# Reshaping a minibinder against a Globicatella cupin

The starting design is a helical, 71-residue minibinder modelled against a cupin from Globicatella. All structures and binding changes here are computed predictions, not laboratory measurements.

Target sequence: MAINQDWVQLTDNSKRRIAQILDGSMLVELAFEHPVDENSTIATHKHFHEQITYIKKGTFKFLIIHENGEQEERIVHEGDTLALRSNVEHGCIPLAENSIFMDFFNPIRVDLL

Starting design: QSQLEALLLIAKVIKEAKTFEEAKARLRALIDSGDIPQSMLDRHGGVEPFFQQSKKDFELVMNNPNAALRH

Folding the sequences together gives this model.
């Protein structure tokens, strides 16, 4: 049985696909059609998987909530990367049309399969 | 093709089980049948580390029922 690498619509404005998977790592792509207001509430989540994010296209605002409770907002553009340690709470919103990022996870996000 | 198939079976168990006790029993059955290969257990450092990671995966699913829809 093969893994589904097709785009899956997540919301009216976002879709995700599993781009590649190895024995202990995976690469996921997320695409957003339209920007939202930069002051919009940013929903956050966390997971034990380490994450490296690469901004493939467009612009995002990331909200990162560090373990000491400090909140960091970071505007990231095409070509930028960011690294999130295990269980660091984070979320983002798109600020440009057709914004896309890729997430590298270690270990594999089994919940996304 | 055993590695990817095993990951998909684990994902199915993690998403369907109502408790980790149920999930662990189903994962053990997959180990016993060979559907989860020894090489995957070895990658984790053995069966107990495999179950420890599986418990974290289960808790992630249970604590975030809509988490698959957001990043």
């Amino acid at each position: 049985m093969a893994i589904n690498q097709d785009w899956v619509q997540l919301t009216d404005n976002s879709k995700r696909r599993i781009a590649q998977i190895l024995d202990g790592s995976m690469l996921v792509e997320l695409a957003f059609e339209h920007p939202v207001d930069e002051n919009s509430t940013i929903a956050t989540h966390k997971h034990f998987h380490e994450q490296i994010t690469y901004i493939k296209k467009g612009t995002f605002k990331f909200l990162i909530i560090h373990e000491n409770g400090e909140q960091e907002e970071r505007i990231v553009h095409e070509g930028d990367t960011l690294a999130l340690r295990s269980n660091v709470e984070h979320g983002c919103i798109p600020l440009a049309e057709n914004s896309i990022f890729m997430d590298f996870f270690n270990p594999i996000r089994v919940d996304l399969l | 093709q055993s590695q990817l198939e095993a990951l998909l079976l684990i994902a199915k168990v993690i998403k369907e089980a109502k408790t980790f006790e149920e999930a662990k029993a189903r994962l053990r059955a997959l180990i016993d049948s060979g559907d989860i290969p020894q090489s995957m257990l070895d990658r984790h450092g053995g069966v107990e580390p495999f179950f420890q990671q599986s418990k974290k995966d289960f808790e992630l699913v249970m604590n975030n029922p809509n988490a698959a829809l957001r990043h």

Binder helix 1 lies against both ends of the target chain and near target Ile21 and Asp23. Helix 4 covers target His47, Phe48, Pro107, Val110 and Asp111, while the binder's tail reaches the strands bearing target Arg16 and Leu30. Each trial is made from, and compared with, the best design so far, called the template.

## The helices and the tail

Trial 1 combines Ala11Asp and Asp57Gln; Ala11 touches target Leu113, and Asp57 meets target Phe48 and Val110. The pair is predicted to destabilize the complex greatly. No reliable pose emerges, though a carboxylate beside a leucine is a plausible cost.

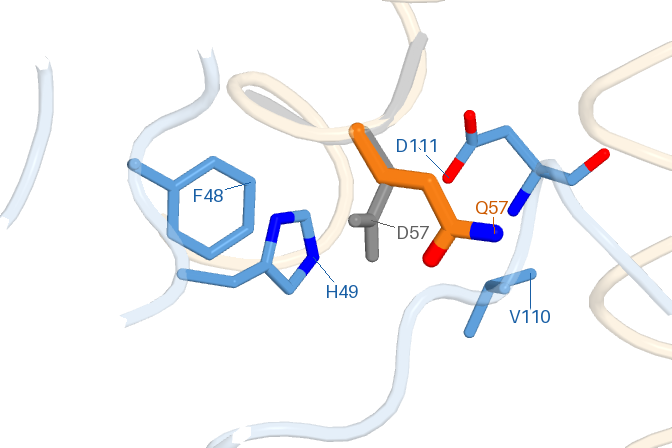
Asp57Gln overlaid on the template's pose, with the old side chain gray, the new one orange, and target Phe48, His49 and Val110 blue. Here and below, any dashes link polar atoms that lie close in one sampled model; some don't hold up in repeat predictions, and the text doesn't count them.

Trial 2 makes Lys56Phe, beside target Phe48, and Leu60Val, against target His47 and Asp111. Predicted binding is weaker. Phe56 keeps its neighbor, but Val60 loses target His47, perhaps because valine is too short.

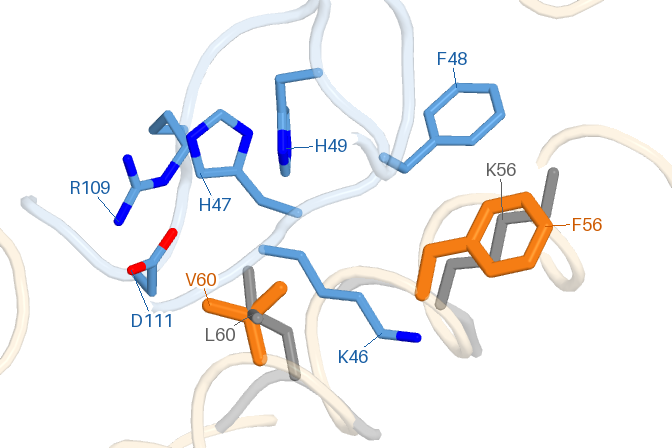
Leu60Val and Lys56Phe near target His47, Phe48 and Asp111.

Trial 3 pairs Lys15Met with Arg70His. Lys15 hydrogen-bonds to the backbone of target Asp111 and Leu113, while Arg70 grazes target Ala43 and His45. The change is predicted to be very harmful, and the pose becomes uncertain. Methionine cannot make lysine's hydrogen bonds, which may contribute.

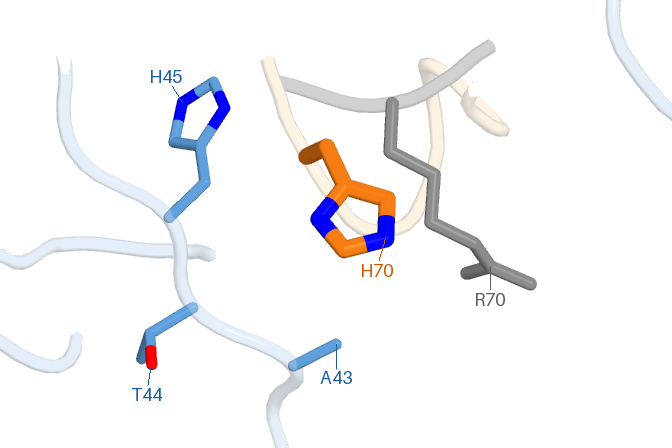
Arg70His beside target Ala43, Thr44 and His45.

Trial 4 introduces Leu60His, against target His47 and Asp111, and His71Phe, against target Leu30. Together they are predicted to stabilize the complex, and both enter the template. His60 adds target Phe48 and His49, and Phe71 adds target Leu10 and Phe32. Each ring plausibly suits its surroundings, partly polar for histidine and hydrophobic for phenylalanine.

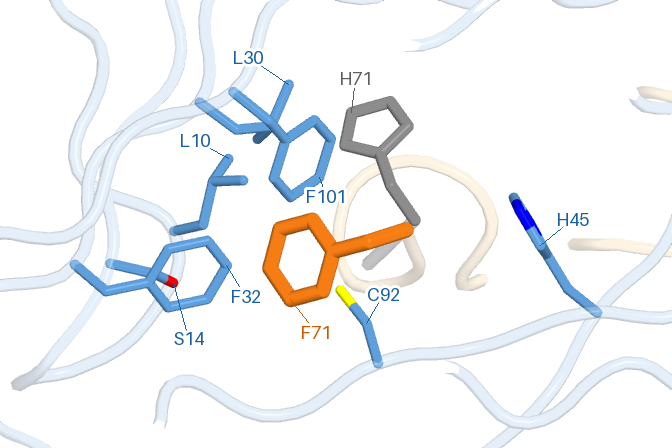
His71Phe among target Leu10, Leu30 and Phe32.

Trial 5 tests Glu5Asp, beside target Met1, and Ala68Thr, where the binder backbone hydrogen-bonds to target Arg16. Predicted binding is essentially unchanged, so the template stays. Both contacts survive, and a backbone bond probably depends little on the side chain.

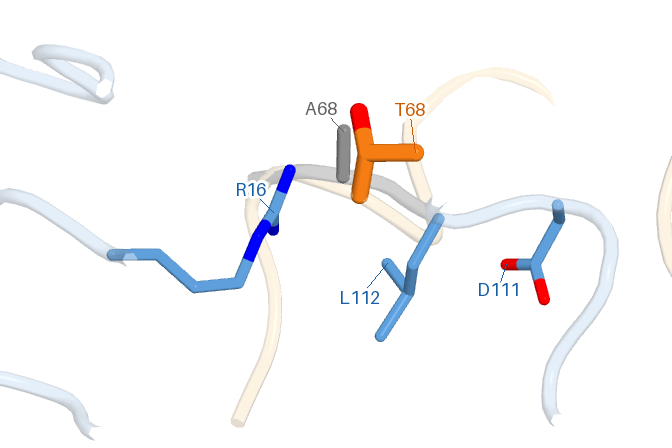
Ala68Thr near target Arg16 and Asp111.

Trial 6 makes Lys56Arg and Asp57Gln, whose old side chains touch target Phe48 and Val110, respectively. The pair is predicted to be helpful and is carried forward. Arg56 stays on target Phe48, while Gln57 adds that ring and hydrogen bonds to target His49 and the Ile108 backbone. An amide can donate hydrogen bonds where a carboxylate cannot, a likely advantage. This casts suspicion on Ala11Asp in trial 1.

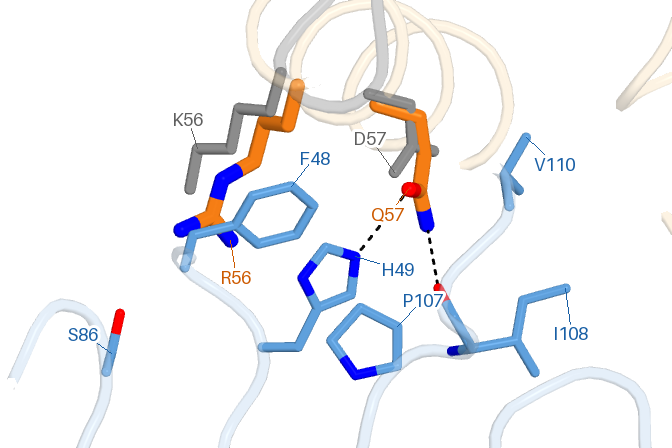
Asp57Gln and Lys56Arg with target Phe48, His49 and Ile108.

Trial 7 combines Gln57His, at that hydrogen-bonding site, with Ala67Ser, which lightly brushes target His45, Arg109 and Asp111. The change is predicted to be harmless but is not kept. His57 loses glutamine's hydrogen bonds while Ser67 forms others with target His45 and Arg109, so the effects may cancel.

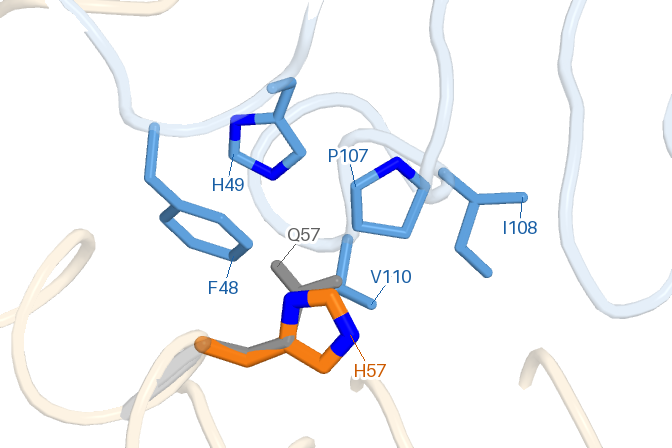
Gln57His near target Phe48, Pro107 and Val110.

Trial 8 brings His60Arg and Phe71Leu. His60 touches target His47, Phe48, His49 and Asp111; Phe71 touches target Ser14, Leu30 and Phe32. Predicted binding is much weaker. Arg60 forms a salt bridge with target Asp111, but leaves target Phe48 and His49 and approaches the target's positive Arg109. Leu71 loses target Ser14. Repulsion and poorer packing may both matter.

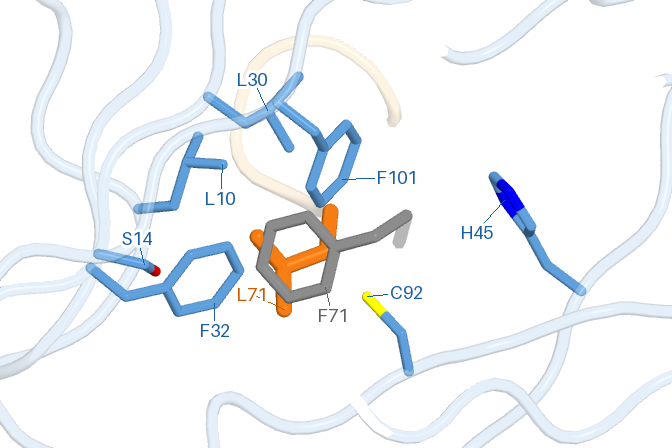
Phe71Leu among target Ser14, Leu30 and Phe32.

## Helix 1 and the target's chain ends

Trial 9 pairs Leu4Trp, on target Ile3, with Ala68Pro, at the backbone bond to target Arg16. Predicted binding is stronger, and both replacements join the template. Trp4 spreads across target Met1, Ile3, Asn4, Ile21 and Leu113 and hydrogen-bonds to the backbone of target Ala2. Pro68 keeps its bond and adds target Asp111. The indole may fill spare room while proline steadies the tail.

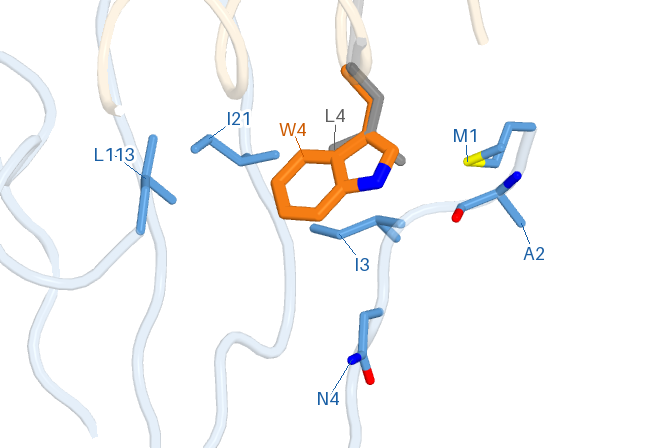
Leu4Trp with target Met1, Ile3, Ile21 and Leu113.

Trial 10 makes Leu7Arg, against target Ile21, and Ala11Pro, against target Leu113. This is predicted to destabilize the complex severely, despite a salt bridge from Arg7 to target Asp23 and a new contact from Pro11 to target Val110. Proline probably strains the helix, and arginine may suit the hydrophobic patch poorly.

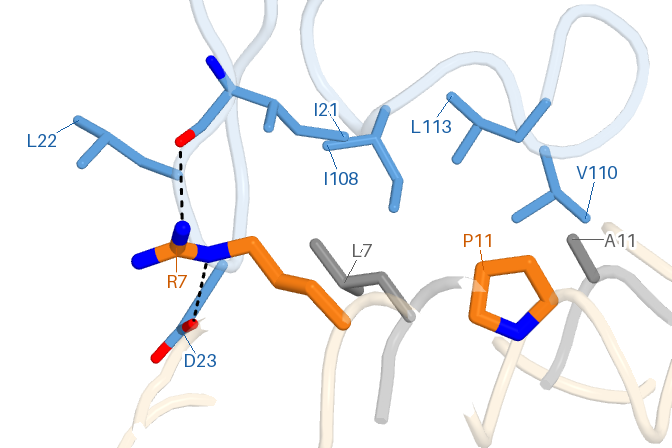
Leu7Arg and Ala11Pro near target Ile21, Asp23 and Leu113.

Trial 11 tries Leu7Tyr, again on target Ile21, with Ala67Leu, loosely beside target His45, Arg109 and Asp111. The pair is predicted to be very harmful. Tyr7 adds target Asp23 and Ile108, and Leu67 rests on target Asp111. These contacts do not explain the loss.

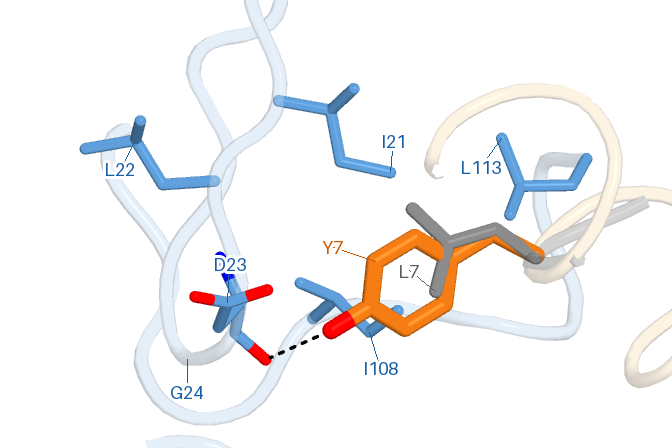
Leu7Tyr beside target Ile21, Asp23 and Ile108.

Trial 12 introduces Lys15His and Gln57Tyr. Lys15 hydrogen-bonds to target Leu113, and Gln57 to target His49 and Ile108. Predicted binding is far weaker, with no dependable placement of the binder. The rigid rings may be unable to reproduce those bonds.

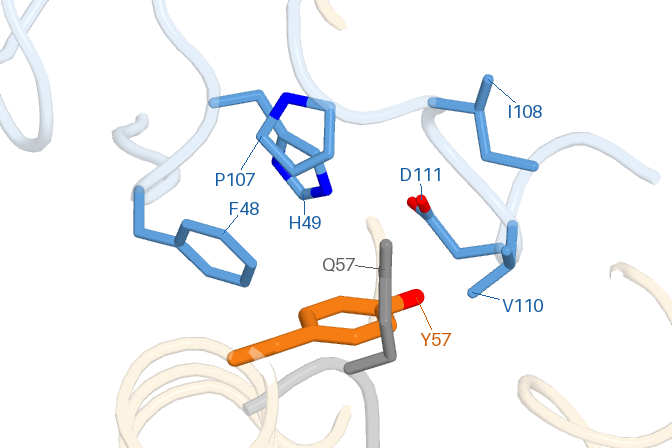
Gln57Tyr near target Phe48, His49 and Ile108.

Trial 13 combines Gln3Met and Met40Leu. Both old residues touch target Asp23; Gln3 also hydrogen-bonds to it and meets target Leu22. The pair is predicted to be harmless, and the template stands. Met3 retains only target Leu22 and Leu40 scarcely reaches target Asp23, suggesting that the lost contacts matter little.

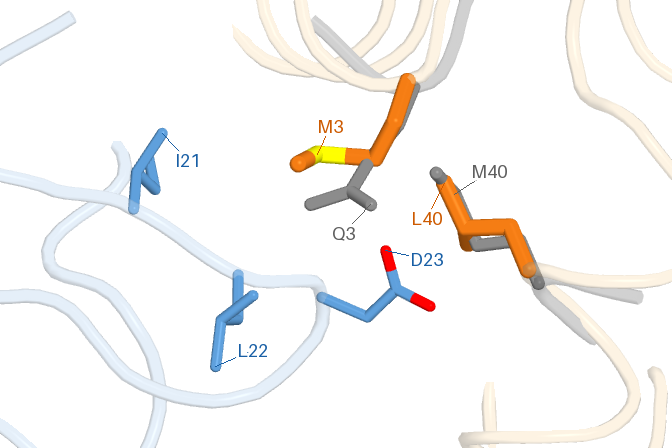
Gln3Met and Met40Leu beside target Leu22 and Asp23.

Trial 14 makes Ala11Glu, on target Leu113, and Ala67Pro, at the fringe of target His45, Arg109 and Asp111. These are predicted to destabilize the complex greatly, leaving the pose unresolved. As in trial 1, an acid at binder position 11 is suspect, although proline could also distort the tail.

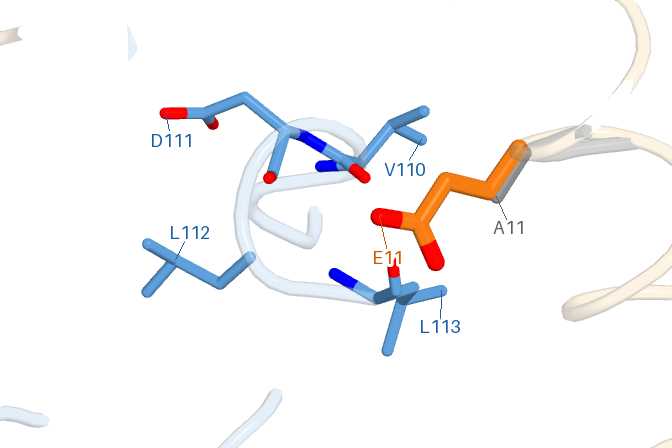
Ala11Glu overlaid on the template's pose near target Val110 and Leu113.

## Around target Phe48 and the strand pocket

Trial 15 pairs Gln57Met with His60Arg, replacing residues that both contact target Phe48 and His49. Predicted binding is much weaker, and no trustworthy pose results. Methionine lacks the hydrogen-bonding amide, and arginine may again be repelled by target Arg109.

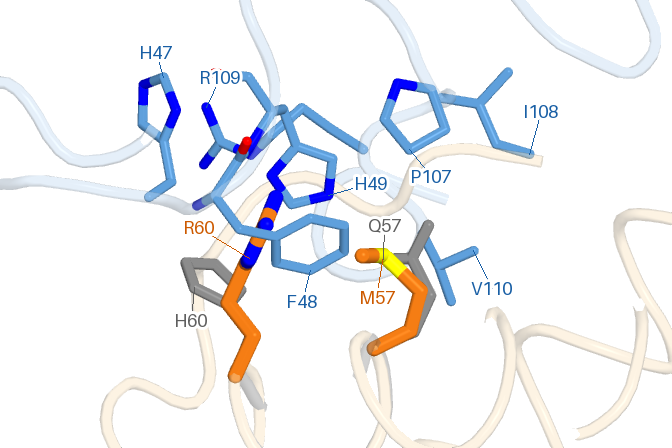
His60Arg and Gln57Met overlaid on the template's pose near target Phe48, His49 and Arg109.

Trial 16 tests Gln53Leu, on target Pro107, and Val61Thr, on target Asp111. The pair is predicted to be helpful, and the template takes both. Leu53 adds target Phe48, Thr61 eases away from target Asp111, and His60 gains a hydrogen bond to that aspartate. Leucine plausibly suits the nonpolar rings, though either replacement could be responsible.

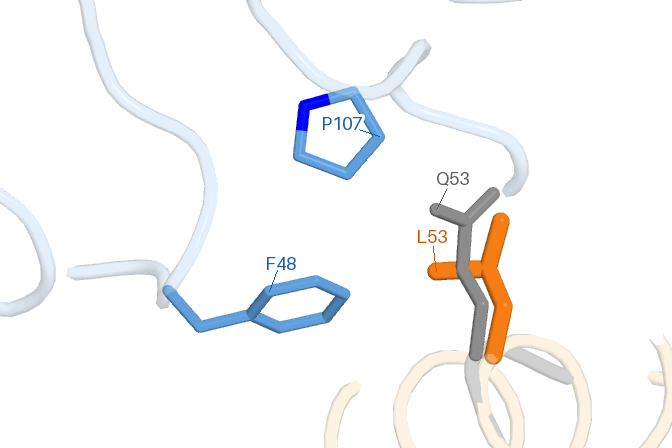
Gln53Leu with target Phe48 and Pro107.

Trial 17 makes Glu5Asp, beside target Met1, and Phe71His, among target Leu10, Ser14, Leu30 and Phe32. Predicted binding is far weaker. Asp5 bonds to the backbone of target Met1, binder Trp4 loses some packing, and His71 trades target Leu10 and Ser14 for Cys92. Since Glu5Asp appears tolerated in trial 5, the more polar ring is the likelier cause.

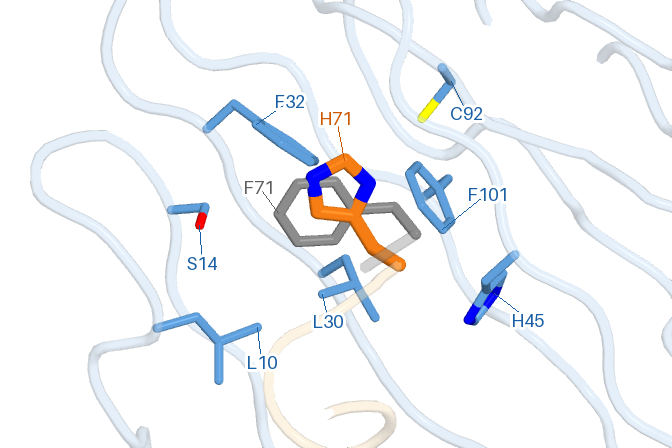
Phe71His among target Leu10, Leu30, Phe32 and Cys92.

Trial 18 combines Arg43His, at a salt bridge to target Asp23, with Phe71Glu, in the same strand pocket. The change is predicted to be harmful. His43 touches target Asp23 and Gly24 without the bridge, and Glu71 hydrogen-bonds to target His45 and His90 instead of filling the pocket. The new bonds apparently fall short of repaying these losses.

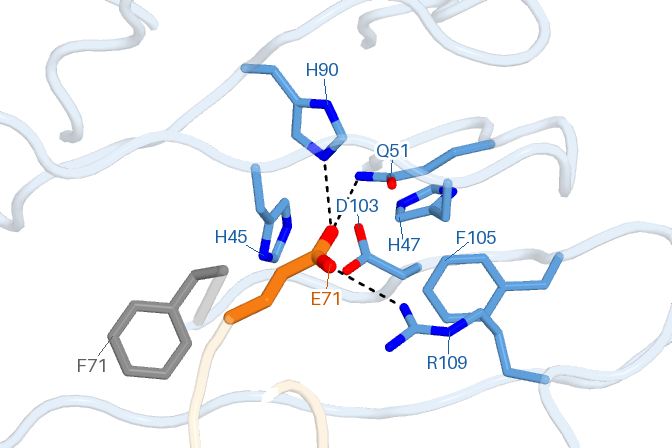
Phe71Glu near target His45 and His90.

Trial 19 introduces Glu5Ile, beside target Met1, and His60Asn, where histidine touches target His47, Phe48 and His49 and hydrogen-bonds to target Asp111. The pair is predicted to destabilize the complex sharply. The new contacts are uncertain, but losing the histidine ring would fit the other results at binder position 60.

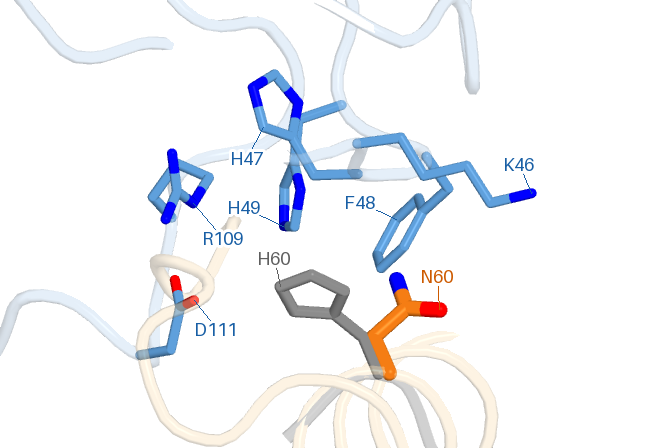
His60Asn overlaid on the template's pose near target His47, Phe48 and Asp111.

## The whole interface

The best design comes from trial 16 and carries Leu4Trp, Gln53Leu, Lys56Arg, Asp57Gln, Leu60His, Val61Thr, Ala68Pro and His71Phe. Its interface is confidently modelled, and its predicted binding is far stronger than the starting design's.

Final design: QSQWEALLLIAKVIKEAKTFEEAKARLRALIDSGDIPQSMLDRHGGVEPFFQLSKRQFEHTMNNPNAPLRF

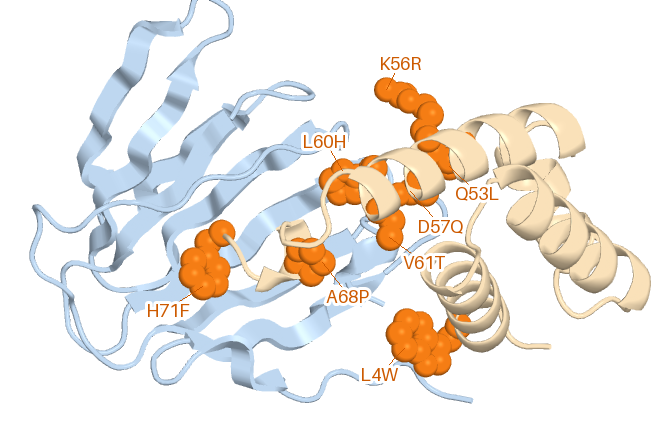
The final complex, with the target pale blue, the binder pale orange, and side chains that differ from the start as orange spheres.

The predictions favor hydrophobic binder side chains on the target's nonpolar patches: Trp4 between the chain ends, Leu53 on target Phe48 and Pro107, and Phe71 among target Leu10, Leu30 and Phe32. Around target His49 and Asp111, they favor residues that both pack and hydrogen-bond, as binder Gln57 and His60 do. They also support keeping binder Leu7, a small Ala11, and Lys15 bonded to the target backbone, while binder positions 3, 40 and 68 look more permissive.

Because replacements come in pairs, each preference is an inference. On that basis, the predictions argue against acids or proline at binder position 11, arginine or tyrosine at 7, arginine or small side chains at 60, and polar residues at 71. An added salt bridge or hydrogen bond seems a poor trade when it costs aromatic packing.